# Minibinder variants against the molybdopterin synthase sulfur carrier subunit

The target was the molybdopterin synthase sulfur carrier subunit from Actinomycetes, or possibly one domain of it.

Target sequence: MSTSASPDAAVIAVELHYFAAAADAAGRTEERLELPDGATLAGLRELLAGRGLEMARVIGVSSFLVNSVSAPADSLTSLADGDRVDVLPPFAGG

Starting binder sequence: SSPEMQAEILAATLKRLAELKEKAKKRKEAGDTEQFNRIDGVVEQTGAYSIEHGAAEEALEILKAD

Computed backbone of the complex, before any changes:
């Protein structure tokens, strides 16, 4: 092998920012998350929802911004390395 | 979550809502009404959390900004 094995090109890193009830559910306000190259917003939403019931509930009702641009929940556009993703749930008053 | 965590969440949420309100204003000024409407709607929806957690005056000021 001519170089050390480093498959860095196989992953991207995104910066997740959780707000309001999403931060409660996530237990944090920020998270750096590595995803496979080619990951989509829809795939990211599924991955986050898979963490547990509270996350699934919050993710299912939250708006997502990618670099401050509103994106459809089912967007199939690939995320890019260094993207900022905001998770903003609606008001859930009782 | 702890009182300290709740305070961190509230502060981060208010800061971001103010930033997004300014970004929405710039989208409106540039003629991108679709993104203006989407971002402004998100700010409205998330702002209610801040009111519920005792920062109503700050949240209302952010929501009223043009």
């Amino acid at each position: 092998m001519s170089t050390s094995a480093s498959p860095d090109a196989a992953v991207i890193a995104v910066e997740l920012h959780y707000f309001a009830a999403a931060a409660d559910a996530a237990g944090r306000t920020e998270e750096r998350l590595e995803l496979p190259d080619g990951a989509t917003l829809a795939g990211l939403r599924e991955l986050l929802a898979g963490r547990g019931l509270e996350m699934a509930r919050v993710i299912g009702v939250s708006s997502f911004l990618v670099n401050s641009v509103s994106a459809p929940a089912d967007s199939l556009t690939s995320l890019a390395d260094g993207d900022r993703v905001d998770v903003l749930p609606p008001f859930a008053g009782g | 979550s702890s009182p300290e965590m709740q305070a961190e969440i509230l502060a981060a949420t208010l800061k971001r809502l103010a930033e997004l309100k300014e970004k929405a204003k710039k989208r409106k000024e540039a003629g991108d009404t679709e993104q203006f409407n989407r971002i402004d709607g998100v700010v409205e929806q998330t702002g209610a959390y801040s009111i519920e957690h005792g920062a109503a005056e700050e949240a209302l000021e952010i929501l009223k900004a043009d």

All structures and binding effects were computed rather than measured, and may be mistaken.

## Helix 2 and the target's nonpolar side chains

The computed result for R38F was tighter binding than in the starting design. Arg38, in binder helix 2, had rested against target Ser70, and Phe38 kept that contact while also reaching Leu65 on a target strand. An aromatic ring probably suited this leucine better than a charged side chain did. Elsewhere, binder Arg27 and Gln35 gained hydrogen bonds and Met5 gained packing, while Ile9 and Thr13 lost some. This variant became the baseline.

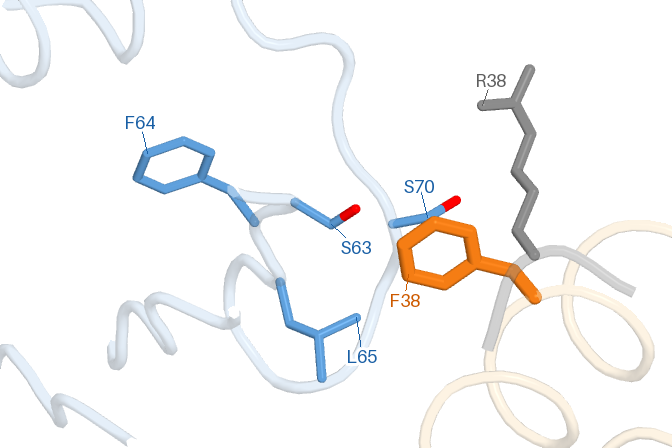
R38F is shown with the old side chain in gray, the new one in orange, and target Ser63, Phe64, Leu65 and Ser70 in blue. Dashes in these pictures mark polar contacts in a single prediction; the text follows the consensus of the predictions, so the two can differ.

V42F left the binder's predicted hold on the target far looser than the baseline's. Binder Val42 had touched target Leu88, and the ring extended to Ser63 and Leu65 as well, but the hydrogen bond from binder Arg27 to the backbone of target Ser68 disappeared. The extra bulk may have disturbed the seating of the helices despite adding contacts.

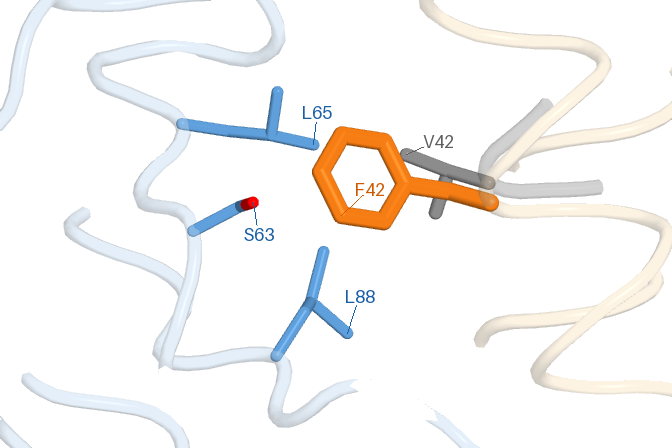
V42F is shown beside target Ser63, Leu65 and Leu88.

With Y49M, the binder was expected to bind much less tightly. Tyr49, further along helix 2, had lain against target Ala20 and Phe91, whereas methionine only grazed Phe91. Binder Gln45 also lost contact with that residue. A flexible chain was apparently a poor substitute for a broad, rigid ring between these target loops.

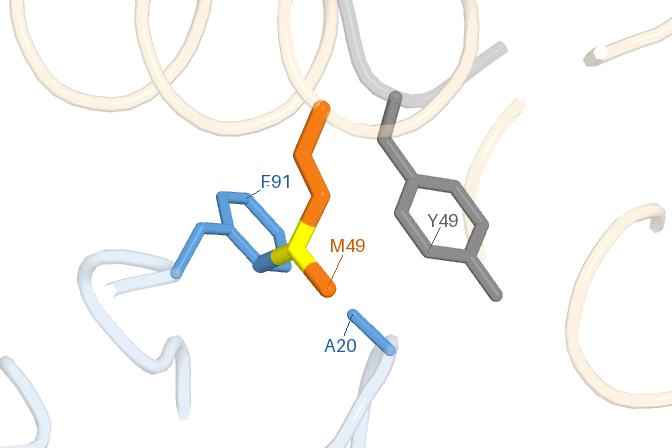
Y49M is shown with target Ala20 and Phe91.

## Around target Thr29, Asp86 and Ser68

For E8N, the prediction was essentially flat binding. Glu8, in binder helix 1, had leaned on target Thr29 and formed a hydrogen bond with it, while the shorter asparagine scarcely reached it. That interaction seemed to contribute little, perhaps because water could satisfy the same groups. The baseline kept Glu8.

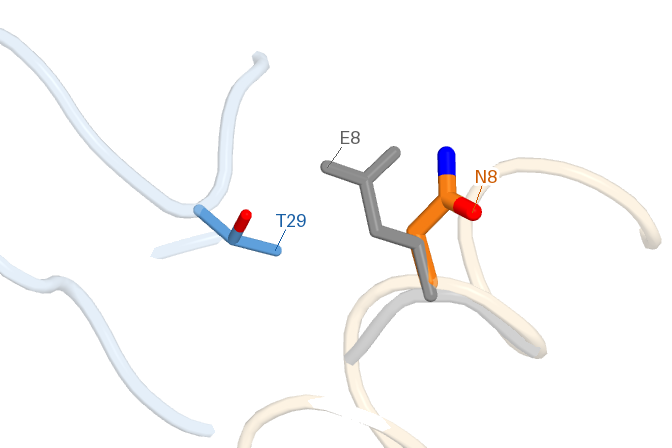
E8N is shown next to target Thr29.

Much weaker binding was computed for R16E. Arg16, in helix 1, had formed a salt bridge with target Asp86 and a hydrogen bond with Ser68, while lying against Phe19 and the like-charged Arg84. The variant could not be placed reliably on the target, so its contacts were unknown. Losing the salt bridge and bringing a negative charge toward Asp86 was a plausible cause.

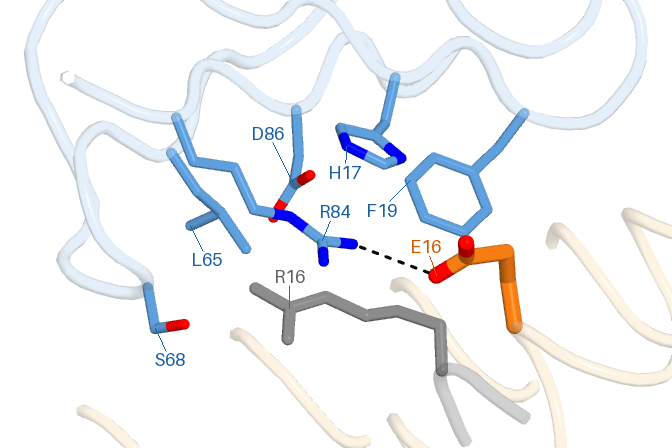
R16E is shown among target His17, Phe19, Leu65, Ser68, Arg84 and Asp86.

I39V loosened the modelled hold considerably. Ile39, in binder helix 2, had reached target Leu65, but valine, one carbon smaller, made no consistent contact with the target. Binder Tyr49 also lost its contact with target Phe91. The full length of isoleucine was probably needed to close the hydrophobic packing around Leu65.

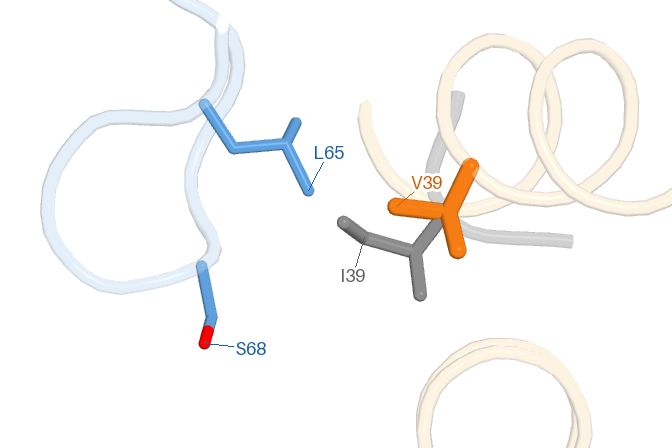
I39V is shown near target Leu65 and Ser68.

With K23V, the binder was expected to bind far more tightly. Both lysine and valine at this helix 1 position sat against target Ser68, so the contacts did not explain the gain. A compact, neutral side chain may have been less costly to immobilize and shield from water than a long, charged one. The mutation joined R38F in the baseline.

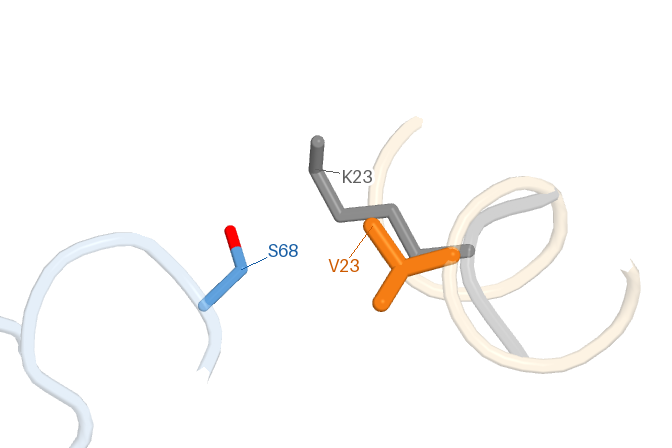
K23V is shown beside target Ser68.

## Around target Phe91, Ala20 and Ala23

The prediction for Q45E was that binding stayed level. Glutamine and glutamate at this helix 2 position both lay against target Phe91, suggesting that the contact tolerated a negative charge on a side chain of similar shape. Gln45 was retained.

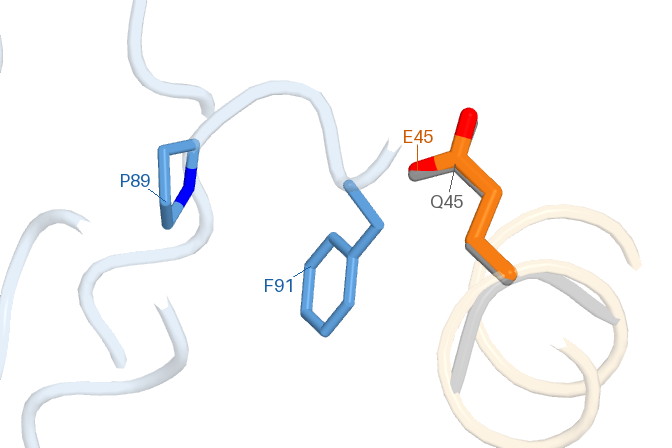
Q45E is shown with target Pro89 and Phe91.

For Y49L, computed binding was far weaker. Where binder Tyr49 had packed against target Ala20 and Phe91, leucine made only glancing contact with them and with Pro90 and Ala92. New contacts from binder Ile9 and Thr13 did not compensate. Hydrophobicity alone thus appeared insufficient at position 49.

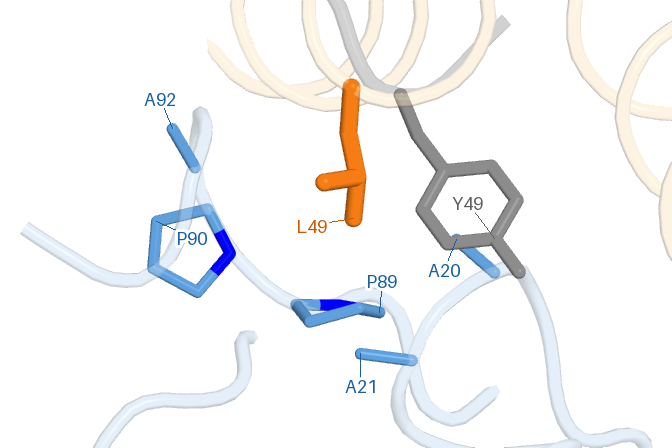
Y49L is shown near target Ala20, Ala21, Pro89, Pro90 and Ala92, with the old binder overlaid on the new pose.

I9W left the predicted hold much looser than the baseline's. Ile9, in binder helix 1, had rested on Ala23 in a target helix, and tryptophan spread onto Asp24, Gly27 and Thr29 too. However, binder Ser1 lost its hydrogen bond to target Asp24, and binder Met5 came away from target Ala23 and Arg28. As at position 42, a large ring seemed to gain contacts at the expense of other residues.

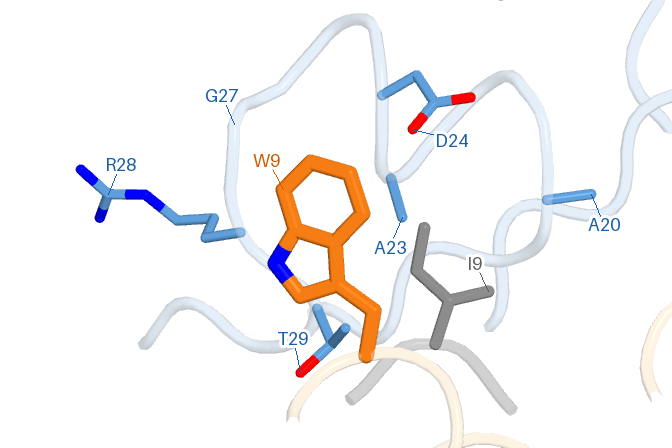
I9W is shown among target Ala20, Ala23, Asp24, Gly27, Arg28 and Thr29.

With Y49Q, the binder was expected to bind far less tightly. Glutamine formed a hydrogen bond to the backbone of target Ala21 but gave up the tyrosine's packing against Ala20 and Phe91. Binder Ile39 and Gln45 also parted from target Leu65 and Phe91, respectively. Together with the methionine and leucine variants, this pointed to a need for the aromatic ring, although the role of its hydroxyl was not tested separately.

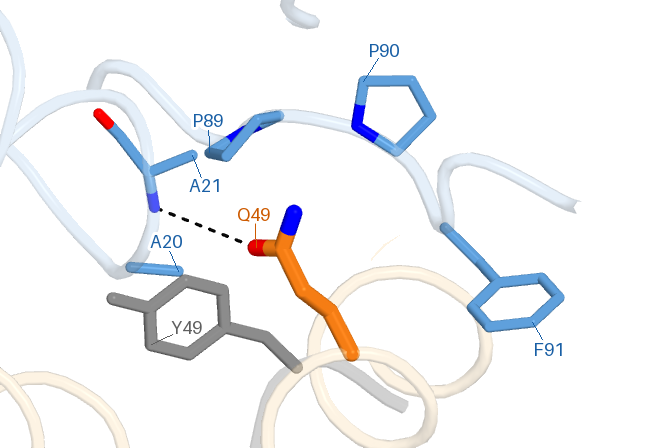
Y49Q is shown near target Ala20, Ala21, Pro89, Pro90 and Phe91, with the old binder superimposed on the new pose.

For T46M, predicted binding went up. Thr46, in binder helix 2, had contacted target Phe91, and methionine reached both Phe91 and Phe19. Its longer, nonpolar side chain probably filled space between the two rings, a setting that often suits a sulfur atom. The mutation was carried forward with R38F and K23V.

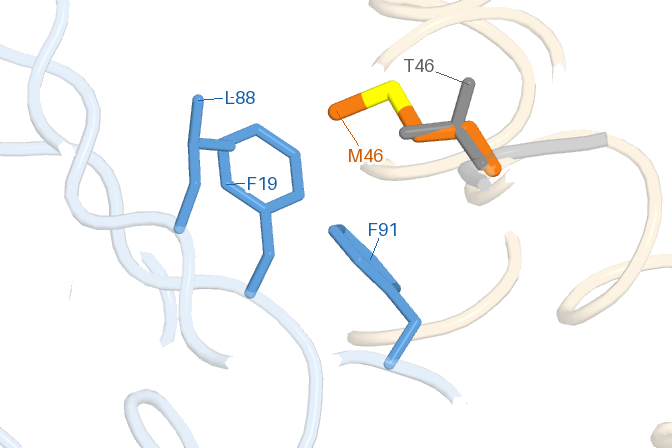
T46M is shown with target Phe19, Leu88 and Phe91.

## The binder's amino terminus and the target's aspartates

The computed effect of S1Y was much weaker binding. Ser1, in the loop preceding binder helix 1, had formed a hydrogen bond with target Asp24, whereas tyrosine found no stable partner on the target. A small polar residue probably presented a donor to the carboxylate more easily than a bulky one could.

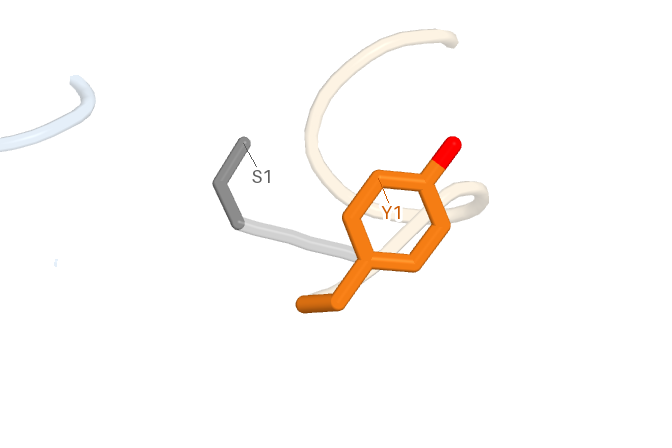
S1Y is shown with the old binder overlaid on the new pose and no target residue near enough to draw.

R16N loosened the binder's modelled hold. Asparagine still touched target Phe19 and formed a hydrogen bond with Arg84, but the salt bridge to Asp86 and the hydrogen bond to Ser68 were gone. Removing the like-charge pairing with Arg84 apparently did not repay those losses. The penalty was milder than for glutamate, consistent with a site that favored a long, positive side chain and disfavored an acid.

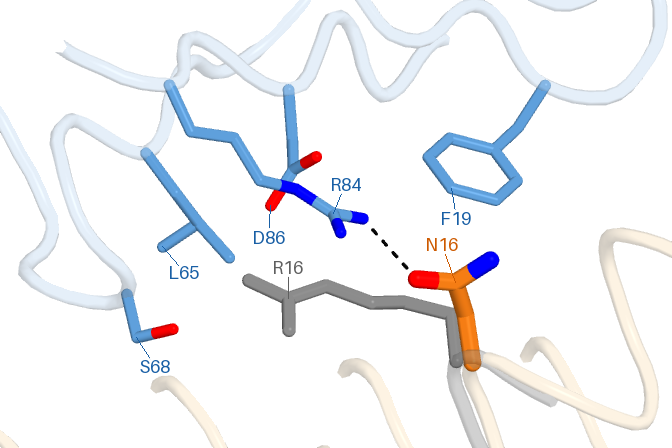
R16N is shown among target Phe19, Leu65, Ser68, Arg84 and Asp86.

## The target loops at Ser68 to Ser70 and Phe91

With Q35N, the binder was expected to bind about as tightly as the baseline. Gln35, in helix 2, had touched target Val69 and formed hydrogen bonds with the backbone and side chain of Ser70. Asparagine only brushed these residues, so the bonds seemed to bring little net benefit. Gln35 stayed in place.

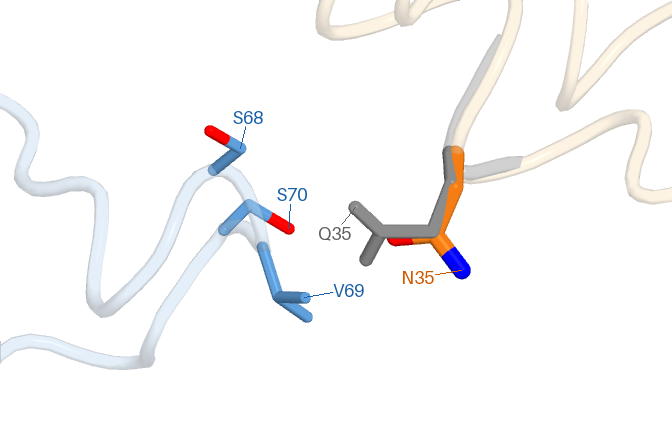
Q35N is shown beside target Ser68, Val69 and Ser70.

For V23T, predicted binding was roughly flat. Threonine met target Ser68 more lightly than binder Val23 had. Both side chains are small, branched and neutral, suggesting that the earlier gain owed more to replacing lysine with such a shape than to hydrophobicity. The baseline kept Val23.

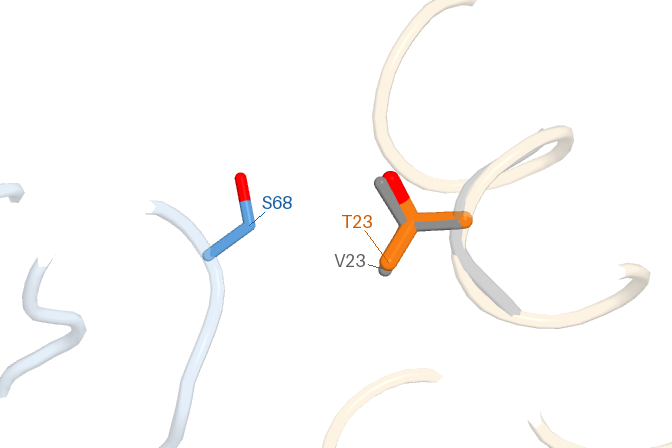
V23T is shown next to target Ser68.

Essentially unaltered binding was computed for Q45G. Removing the side chain of binder Gln45 left only slight contact with target Phe91. Like the glutamate variant, this suggested that side-chain identity mattered little at position 45. The mutation was not adopted.

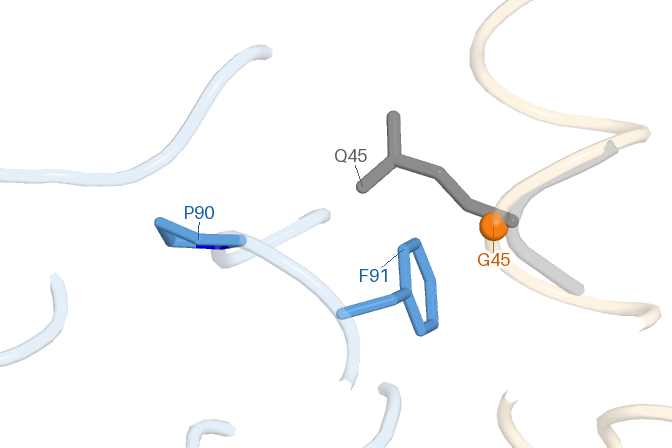
Q45G is shown with target Pro90 and Phe91.

## The whole interface

The best design combined K23V, R38F and T46M, and was predicted to bind far more tightly than the starting binder, with a confidently modelled interface.

Final binder sequence: SSPEMQAEILAATLKRLAELKEVAKKRKEAGDTEQFNFIDGVVEQMGAYSIEHGAAEEALEILKAD

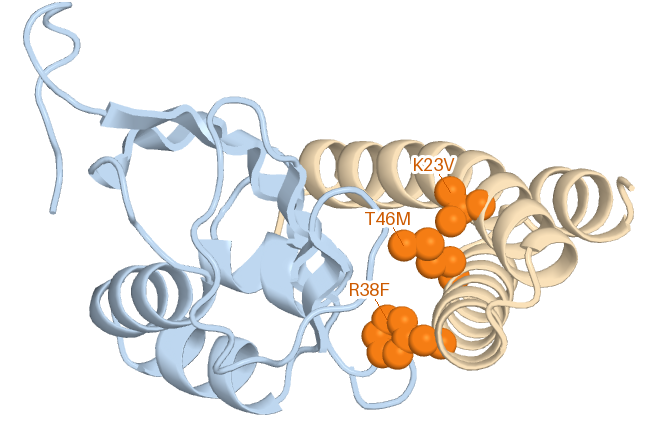
The final complex is shown with the target in pale blue, the binder in pale orange, and the side chains changed by K23V, R38F and T46M as orange spheres.

On binder helix 2, the predictions favored fitted, largely nonpolar packing: Phe38 and Ile39 against target Leu65, a small Val42 against target Leu88, Met46 reaching target Phe19 and Phe91, and the ring of Tyr49 against target Ala20 and Phe91. On and just before helix 1, they favored Arg16 for its salt bridge to target Asp86, a moderately sized Ile9 against target Ala23, Ser1 as a hydrogen-bond partner for target Asp24, and a compact, neutral valine or threonine at position 23, beside target Ser68. Binder positions 8, 35 and 45 tolerated the mutations tried.

The predictions disfavored large aromatic residues at binder positions 1, 9 and 42, the original long, positive side chains at 23 and 38, a shorter side chain at 39, and loss of the arginine at 16 or the ring at 49. Added contacts appeared to help only when the new side chain fitted the space available.